# Nanobody edits against a Pseudoalteromonas TusA family sulfurtransferase

The target is a sulfurtransferase TusA family protein from Pseudoalteromonas.

Target sequence: MTELCSGPEPKSVHDLRGLTCPALFVQFKWRLKHHNYTLGRLKLLLNQAQDLTDITHYLDGVAVKYRIIELENGEMYLEIADV

Starting nanobody, numbered sequentially rather than by an antibody scheme: EVQLVESGGGLVQAGGSLRLFCAASGFTFYLFLMAWLRQAPGKRREWVADISPNGRTNYADSVKDRFTISRDNAKNTVSLQMNSLKPEDTAIYFCARPLTFDTNLDPGNVDIYAYWGQGTQVTVSS

Predicted structure:
């Protein structure tokens, strides 16, 4: 079985757990801006220890649609289908 | 594990006021839209008001300018201040939360709400 099939694939899920302001917001904005939405939703992995208020305010302010999906163990996805 | 508990209902004369409270637990409260809905006798449940995570509010036309929804993210509570009450406001009032928070969903659509409190009765006598 060849691992050569692991060439560059578009990455739609990014793990932002452990980040706090300002790094969390900087990473969020960078991923929001540079994700290729023709390849699927942007999914940011976060947890309940992170304060997402600035992120949700930003998305509302620029009218970007999003959803929050809570997972087990306090984890969650922030998902964005387009910008 | 999601729990919503309403309180503050009762009997009040027309023109009077009541304040309803909803205590929420078991989820990351500040990330979710919360709503009040009501069911009058013999009627379907109807949306009354909602409040977004960032505090933006919407109201049914029938209660606009008389009811005020608010939230306290530090205490995980939602409130509904009801002024100038009319007999047609008589109903069981429910605190509710959608299954997920999704900005594409219409908060006025009763079908998006997956978690409900037990309800609190509001009766407005003429």
């Amino acid at each position: 079985m060849t691992e050569l099939c692991s060439g560059p694939e578009p990455k739609s899920v990014h793990d932002l757990r452990g980040l706090t302001c300002p790094a969390l917001f900087v990473q969020f904005k960078w991923r929001l801006k540079h994700h290729n939405y023709t390849l699927g939703r942007l999914k940011l992995l976060l947890n309940q220890a992170q304060d997402l208020t600035d992120i949700t305010h930003y998305l509302d302010g620029v009218a970007v649609k999003y959803r929050i999906i809570e997972l087990e163990n306090g984890e969650m996805y922030l998902e964005i289908a387009d910008v | 594990e999601v729990q919503l508990v309403e309180s503050g209902g009762g009997l009040v004369q027309a023109g009077g006021s009541l304040r309803l409270f909803c205590a929420a637990s078991g989820f990351t409260f500040y990330l979710f839209l919360m709503a009040w809905l009501r069911q009058a006798p013999g009627k379907r449940r109807e949306w009354v008001a909602d409040i977004s995570p960032n505090g933006r509010t919407n109201y049914a036309d029938s209660v606009k300018d008389r009811f005020t929804i608010s939230r306290d993210n530090a205490k995980n509570t939602v409130s509904l201040q009801m002024n100038s009450l009319k007999p047609e406001d008589t109903a069981i009032y429910f605190c509710a939360r959608p299954l997920t928070f999704d900005t594409n969903l219409d908060p006025g659509n009763v079908d998006i709400y997956a978690y409900w409190g037990q309800g609190t009765q509001v009766t407005v006598s003429s």

All structures and outcomes here are computed predictions, not laboratory measurements.

## Trial 1: Leu31→Ile

Leu31, in the binder's CDR1, rests against target Leu52 and Met76. With isoleucine there, predicted binding is weaker, and the starting design remains the incumbent. The variant has no reliable placement on the target. Isoleucine is similarly hydrophobic but branches closer to the backbone, so shape probably matters here.

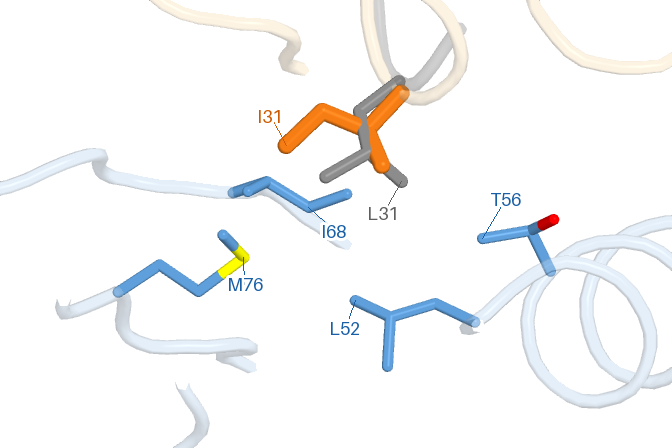
Leu31→Ile near target Leu52 and Met76, with the old side chain gray, the new one orange and target residues blue. Only one of the repeated predictions is pictured each time, with dashes for its possible hydrogen bonds; the text follows the consensus of the predictions, so the two can differ.

## Trial 2: Thr28→Ala + Phe32→Met + Thr103→Tyr

In CDR1, Thr28 hydrogen-bonds to target Glu70, and Phe32 lies against the same glutamate. Thr103 in CDR3 contacts target Lys65 and Tyr66, bonding to the latter's backbone through both its own backbone and its hydroxyl. The modelled interface deteriorates, and the edits are dropped. No dependable pose emerges. Tyrosine may be too long to replace threonine's bond, but the three effects cannot be separated.

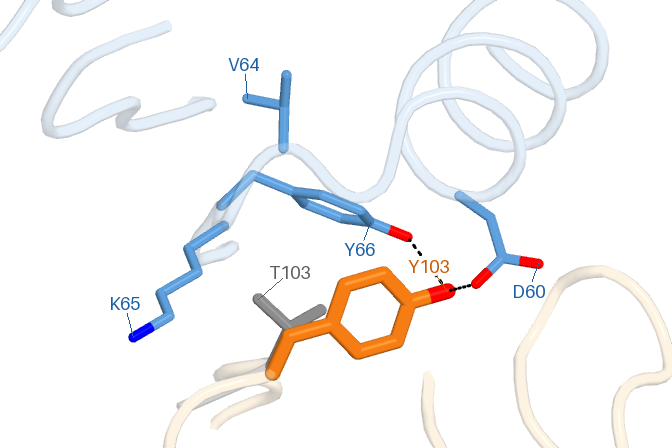
Thr103→Tyr beside target Asp60, Val64, Lys65 and Tyr66.

## Trial 3: Tyr30→Leu + Phe32→Lys + Asn54→Thr

Tyr30 in CDR1 hydrogen-bonds to the target backbone at Gln50 and Leu52, while Phe32 meets target Glu70. Asn54 in CDR2 touches target His57 and bonds to target Asp60. Predicted affinity decreases, so the incumbent stays. The new contacts are uncertain, although leucine has no hydroxyl to maintain Tyr30's bonds, which may contribute.

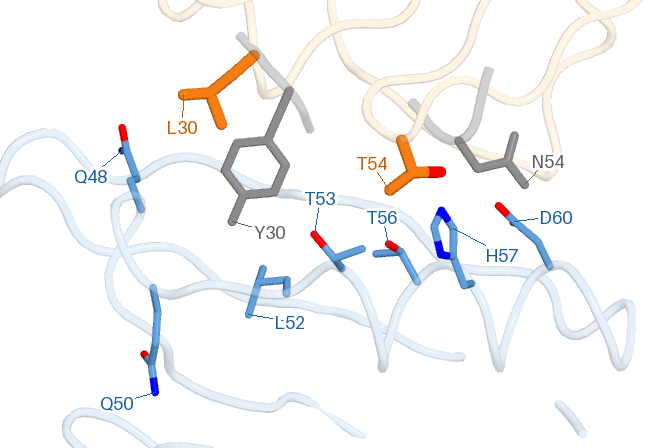
Asn54→Thr and Tyr30→Leu with target residues including Gln50, Leu52, His57 and Asp60.

## Trial 4: Phe101→Tyr + Thr103→Tyr

Phe101 in CDR3 sits against target Tyr66 and Ile68 and pairs backbone to backbone with Ile68. Thr103 pairs likewise with target Tyr66. The variant is predicted to bind more weakly and is set aside. Its position on the target is unresolved; added bulk at either site could disturb the close backbone pairing.

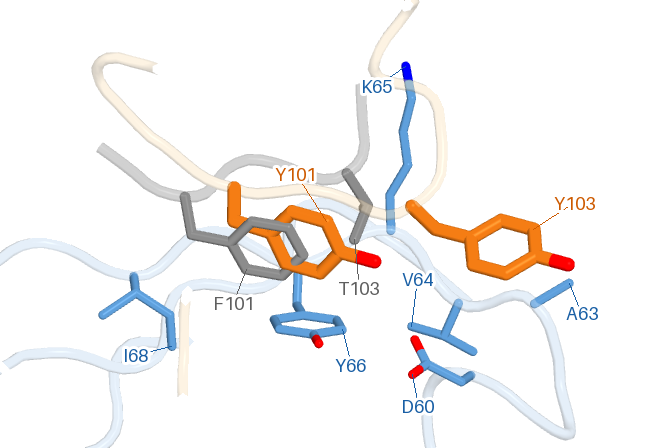
Phe101→Tyr and Thr103→Tyr near target Lys65, Tyr66 and Ile68.

## Trial 5: Thr28→Ala

The binder's Thr28 hydrogen-bonds to target Glu70 through both backbone and side chain. With alanine, predicted binding is far stronger, and this variant becomes the incumbent. Ala28 only grazes target Gln48, while binder Asn104 gains a hydrogen bond to target Lys65. Releasing Glu70 may let the loops settle better, though the contacts hardly explain so large a gain. The loss in trial 2 now seems to involve the accompanying edits.

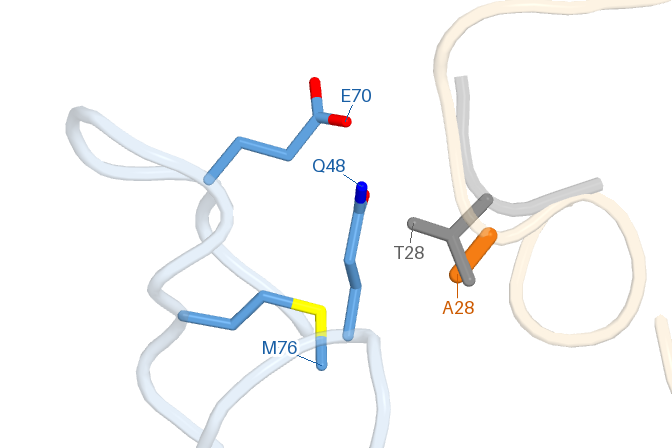
Thr28→Ala with target Gln48, Glu70 and Met76.

## Trial 6: Phe101→Asp

Aspartate replaces the binder ring that lies against target Tyr66 and Ile68. Predicted affinity decreases sharply, and Phe101 stays. The variant cannot be placed with confidence. A short, charged side chain probably leaves this hydrophobic patch uncovered and is costly to remove from water.

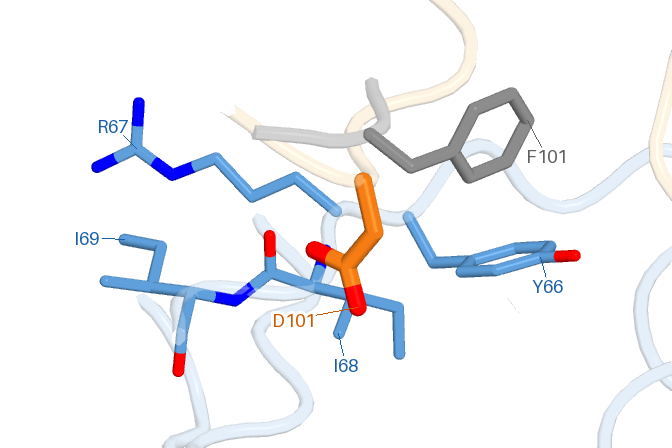
Phe101→Asp laid onto the earlier design's pose, with target Tyr66, Arg67, Ile68 and Ile69.

## Trial 7: Tyr30→Asn

In the incumbent, Tyr30 bonds to the backbone of target Gln50 and Leu52 and also leans on Leu52. The modelled interface deteriorates greatly, so the edit is discarded. Asn30 merely brushes target Thr53. Binder Asn54 shifts its hydrogen bond from target Asp60 to His57, and binder Arg56 forms a salt bridge with that aspartate. Asparagine seems too short to reach tyrosine's partners, and the rearrangement does not compensate.

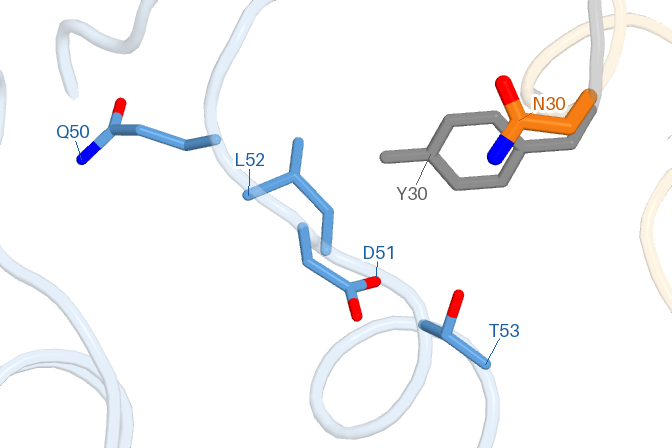
Tyr30→Asn beside target Gln50, Asp51, Leu52 and Thr53.

## Trial 8: Thr100→His

Thr100 in CDR3 makes only glancing contact with target Ile68 and Ile69. The histidine variant is predicted to bind more tightly and takes over as incumbent. His100 settles against target Ile69, suggesting that its ring covers strand surface that threonine scarcely reaches.

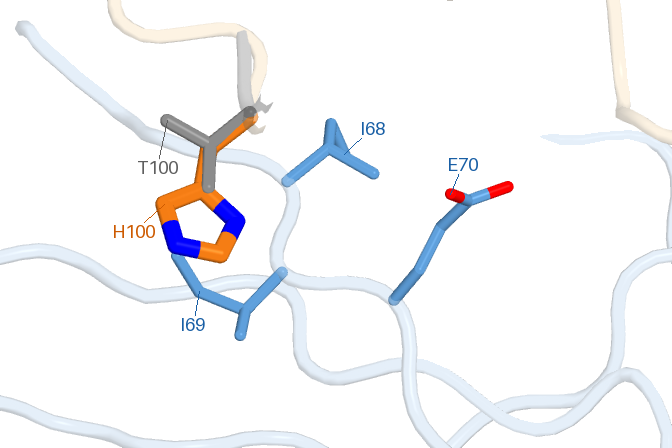
Thr100→His with target Ile68, Ile69 and Glu70.

## Trial 9: Asn54→Lys + Thr103→Asp

Binder Asn54 now only skims target Asp60, whereas Thr103 still contacts target Lys65 and bonds to target Tyr66. Predicted binding is much weaker, and neither edit is kept. No trustworthy pose is available. Both new charges look complementary to nearby target residues, but aspartate cannot donate a hydrogen bond as threonine's hydroxyl does. That may matter, though the lysine could also be responsible.

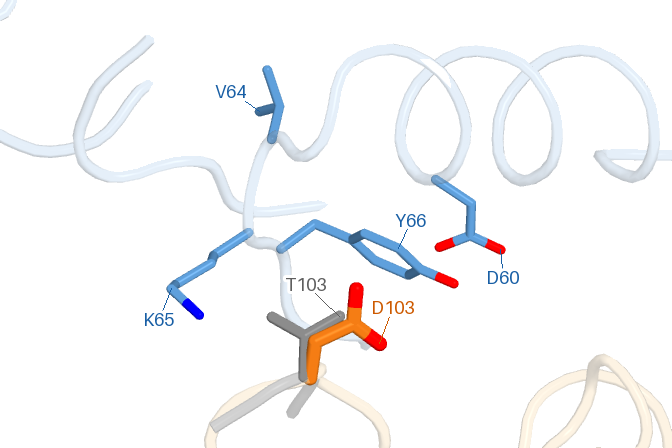
Thr103→Asp laid onto the earlier design's pose, near target Asp60, Lys65 and Tyr66.

## Trial 10: Phe27→His + Tyr30→Phe + Phe101→Glu

Phe27 in CDR1 lightly touches target Gln48 and Glu70. Tyr30 bonds to the target backbone, and Phe101 covers target Tyr66 and Ile68. A large decrease in predicted affinity leaves the incumbent in place. The variant's contacts cannot be established. Losing the hydroxyl at 30 and placing a charge at 101 are both plausible causes, given trials 7 and 6.

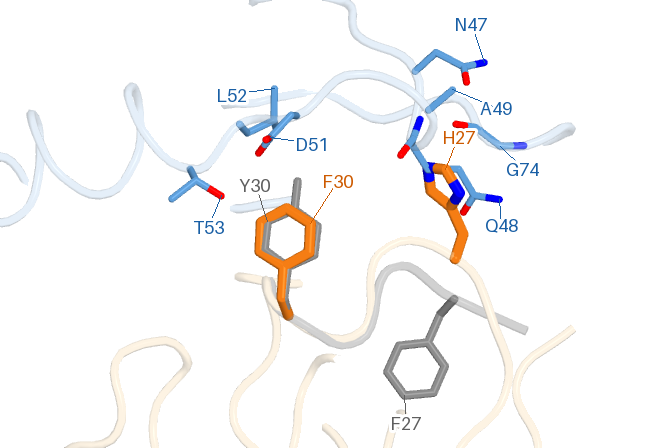
Tyr30→Phe and Phe27→His laid onto the earlier design's pose, near target Gln48, Leu52 and Thr53.

## Trial 11: Leu99→Arg + Leu105→Ile

In CDR3, Leu99 just reaches target Glu70, and Leu105 has no lasting target contact. The modelled interface improves, and both edits carry forward. Arg99 still only grazes the glutamate, and Ile105 finds no regular partner. Charge attraction to target Glu70 or a change in loop shape might help, but neither edit is tested alone.

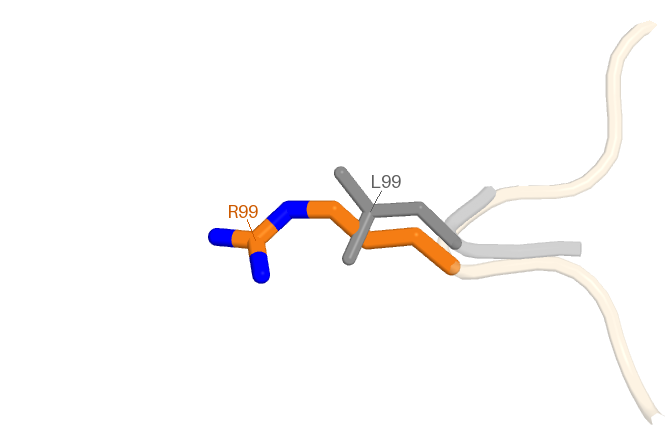
Leu99→Arg, with no target residue close enough to be drawn.

## Trial 12: Gly108→Arg

Gly108 in CDR3 has no persistent contact with the target. Predicted binding is essentially unchanged with arginine, so glycine stays. Arg108 also finds no partner, suggesting that extra positive charge away from the interface offers little.

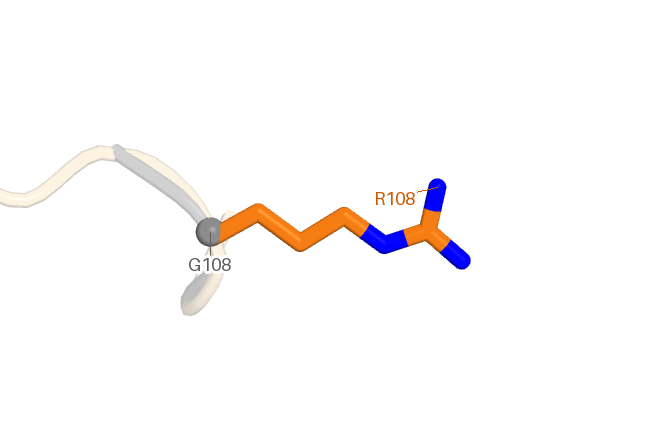
Gly108→Arg, with no target residue within drawing range.

## Trial 13: Phe27→Tyr

This edit adds a hydroxyl to the binder ring that skims target Gln48 and Glu70. Predicted affinity holds about level, and the incumbent is retained. Tyr27 makes the same faint contacts, so the hydroxyl apparently finds nothing useful to bond with.

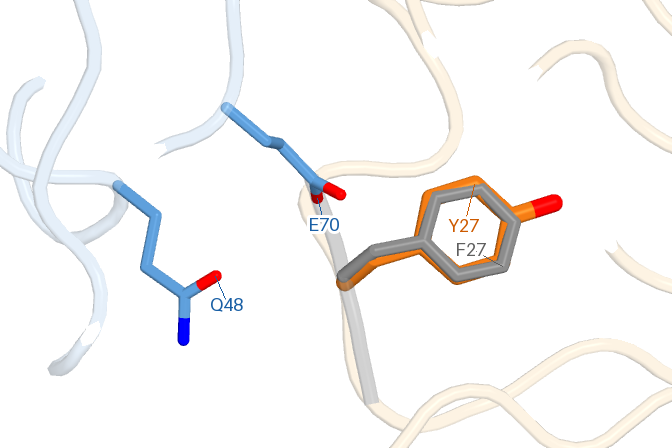
Phe27→Tyr beside target Gln48 and Glu70.

## Trial 14: Tyr30→Ser

The hydroxyl of binder Tyr30 bonds to the target backbone at Gln50 and Leu52. With serine, the design is predicted to bind more weakly, and tyrosine is kept. Ser30 makes no consistent target contact. As with asparagine, a polar group seems insufficient without the ring's reach.

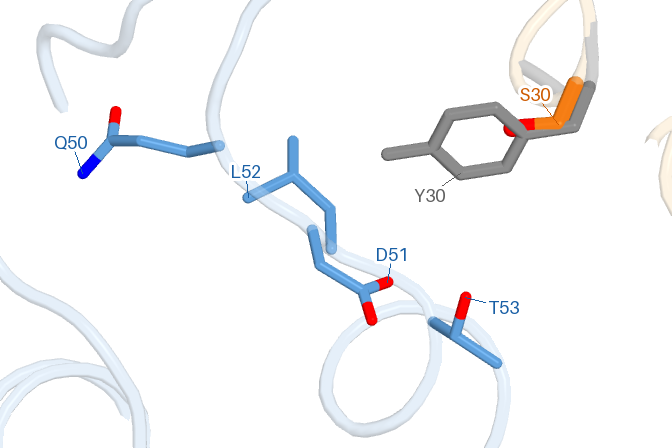
Tyr30→Ser with target Gln50, Asp51, Leu52 and Thr53.

## Trial 15: Phe32→Ile

The incumbent's Phe32 lies against target Ile68 and Glu70. Isoleucine makes predicted binding weaker and is not carried forward. Ile32 retains only a light touch on target Glu70, although binder Leu31 picks up contact with target Ile68. The flat ring probably spans this strand surface better than a shorter, branched chain.

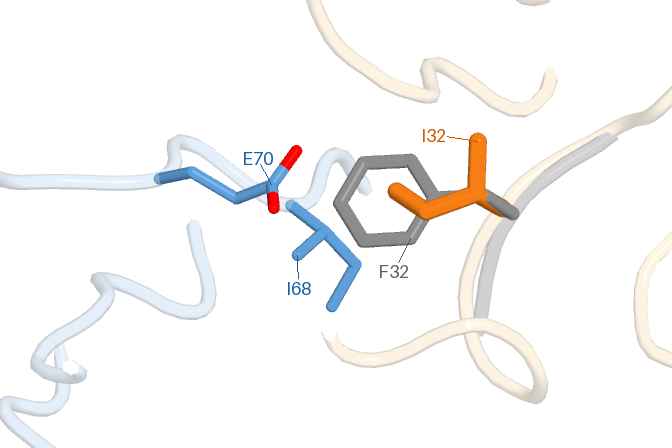
Phe32→Ile near target Ile68 and Glu70.

## Trial 16: Met34→Ile + Ser52→Trp + Ile105→Met

These binder residues lie in CDR1, CDR2 and CDR3 respectively, and none regularly touches the target. Predicted affinity increases, and all three edits enter the incumbent. The replacements make no stable target contacts either, and binder Asn104 loses its hydrogen bond to target Lys65. The contacts do not explain the gain; an indirect effect on loop shape is possible.

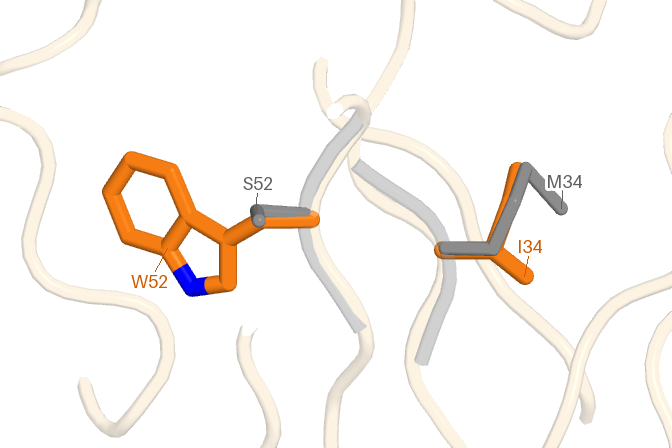
Met34→Ile and Ser52→Trp, with no target residue near enough to be drawn.

## Trial 17: Tyr30→Arg + Asn54→Phe + Tyr115→Gly

Binder Tyr30 bonds to the backbone of target Leu52. Asn54 and CDR3's Tyr115 brush target Asp60 and Glu70 respectively. The modelled interface deteriorates severely, and the incumbent stands. Arg30 bonds to target Thr53 instead, Phe54 rests on target Thr56 and Asp60, and Gly115 has no sustained contact. Losing the backbone bond fits the other results at position 30, but any of the edits could contribute.

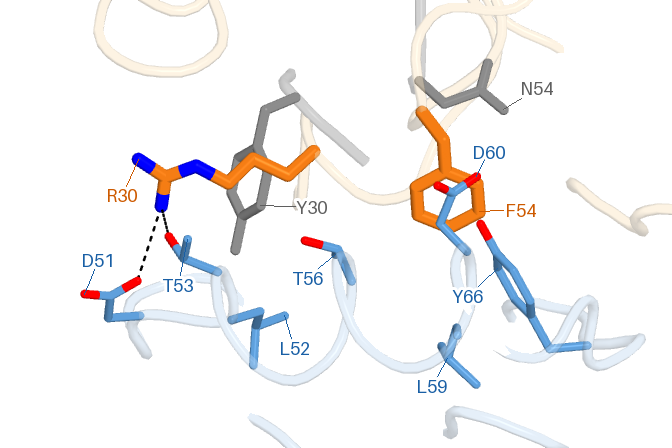
Tyr30→Arg and Asn54→Phe with target residues including Leu52, Thr53, Thr56 and Asp60.

## Thr28→Ala + Met34→Ile + Ser52→Trp + Leu99→Arg + Thr100→His + Leu105→Met

The best design overall comes from trial 16. It is predicted to bind far more tightly than the start, and its interface is modelled with confidence.

Final sequence: EVQLVESGGGLVQAGGSLRLFCAASGFAFYLFLIAWLRQAPGKRREWVADIWPNGRTNYADSVKDRFTISRDNAKNTVSLQMNSLKPEDTAIYFCARPRHFDTNMDPGNVDIYAYWGQGTQVTVSS

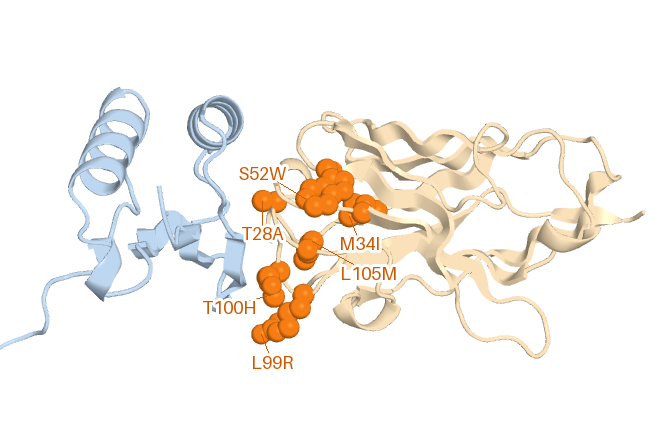
The whole final complex, with the target pale blue, the binder pale orange and side chains that differ from the start as orange spheres.

## What the predictions favor

The predictions favor a CDR3 that runs along target residues Lys65 to Ile69. Binder Phe101 and Thr103 supply the backbone pairing, with a hydrophobic ring at 101 and a small hydroxyl-bearing side chain at 103, although 103 is only varied alongside other edits. Histidine at 100 adds contact with target Ile69, while binder Asp102 and Asn104 lie against target Arg67 and Lys65 respectively.

In CDR1, the preferred residues are tyrosine at 30 to reach the backbone of target Leu52, leucine at 31 against target Leu52 and Met76, and phenylalanine at 32 over target Ile68 and Glu70. That glutamate also forms a salt bridge with binder Arg97. At 28, alanine is favored over threonine despite the hydrogen bonds it gives up. The edits at 34, 52, 99 and 105 are supported only in groups.

The changes to avoid, on these predictions, are short polar residues at 30, isoleucine at 31 or 32, and negative charge at 101. Tyrosine or aspartate at 103 is also suspect.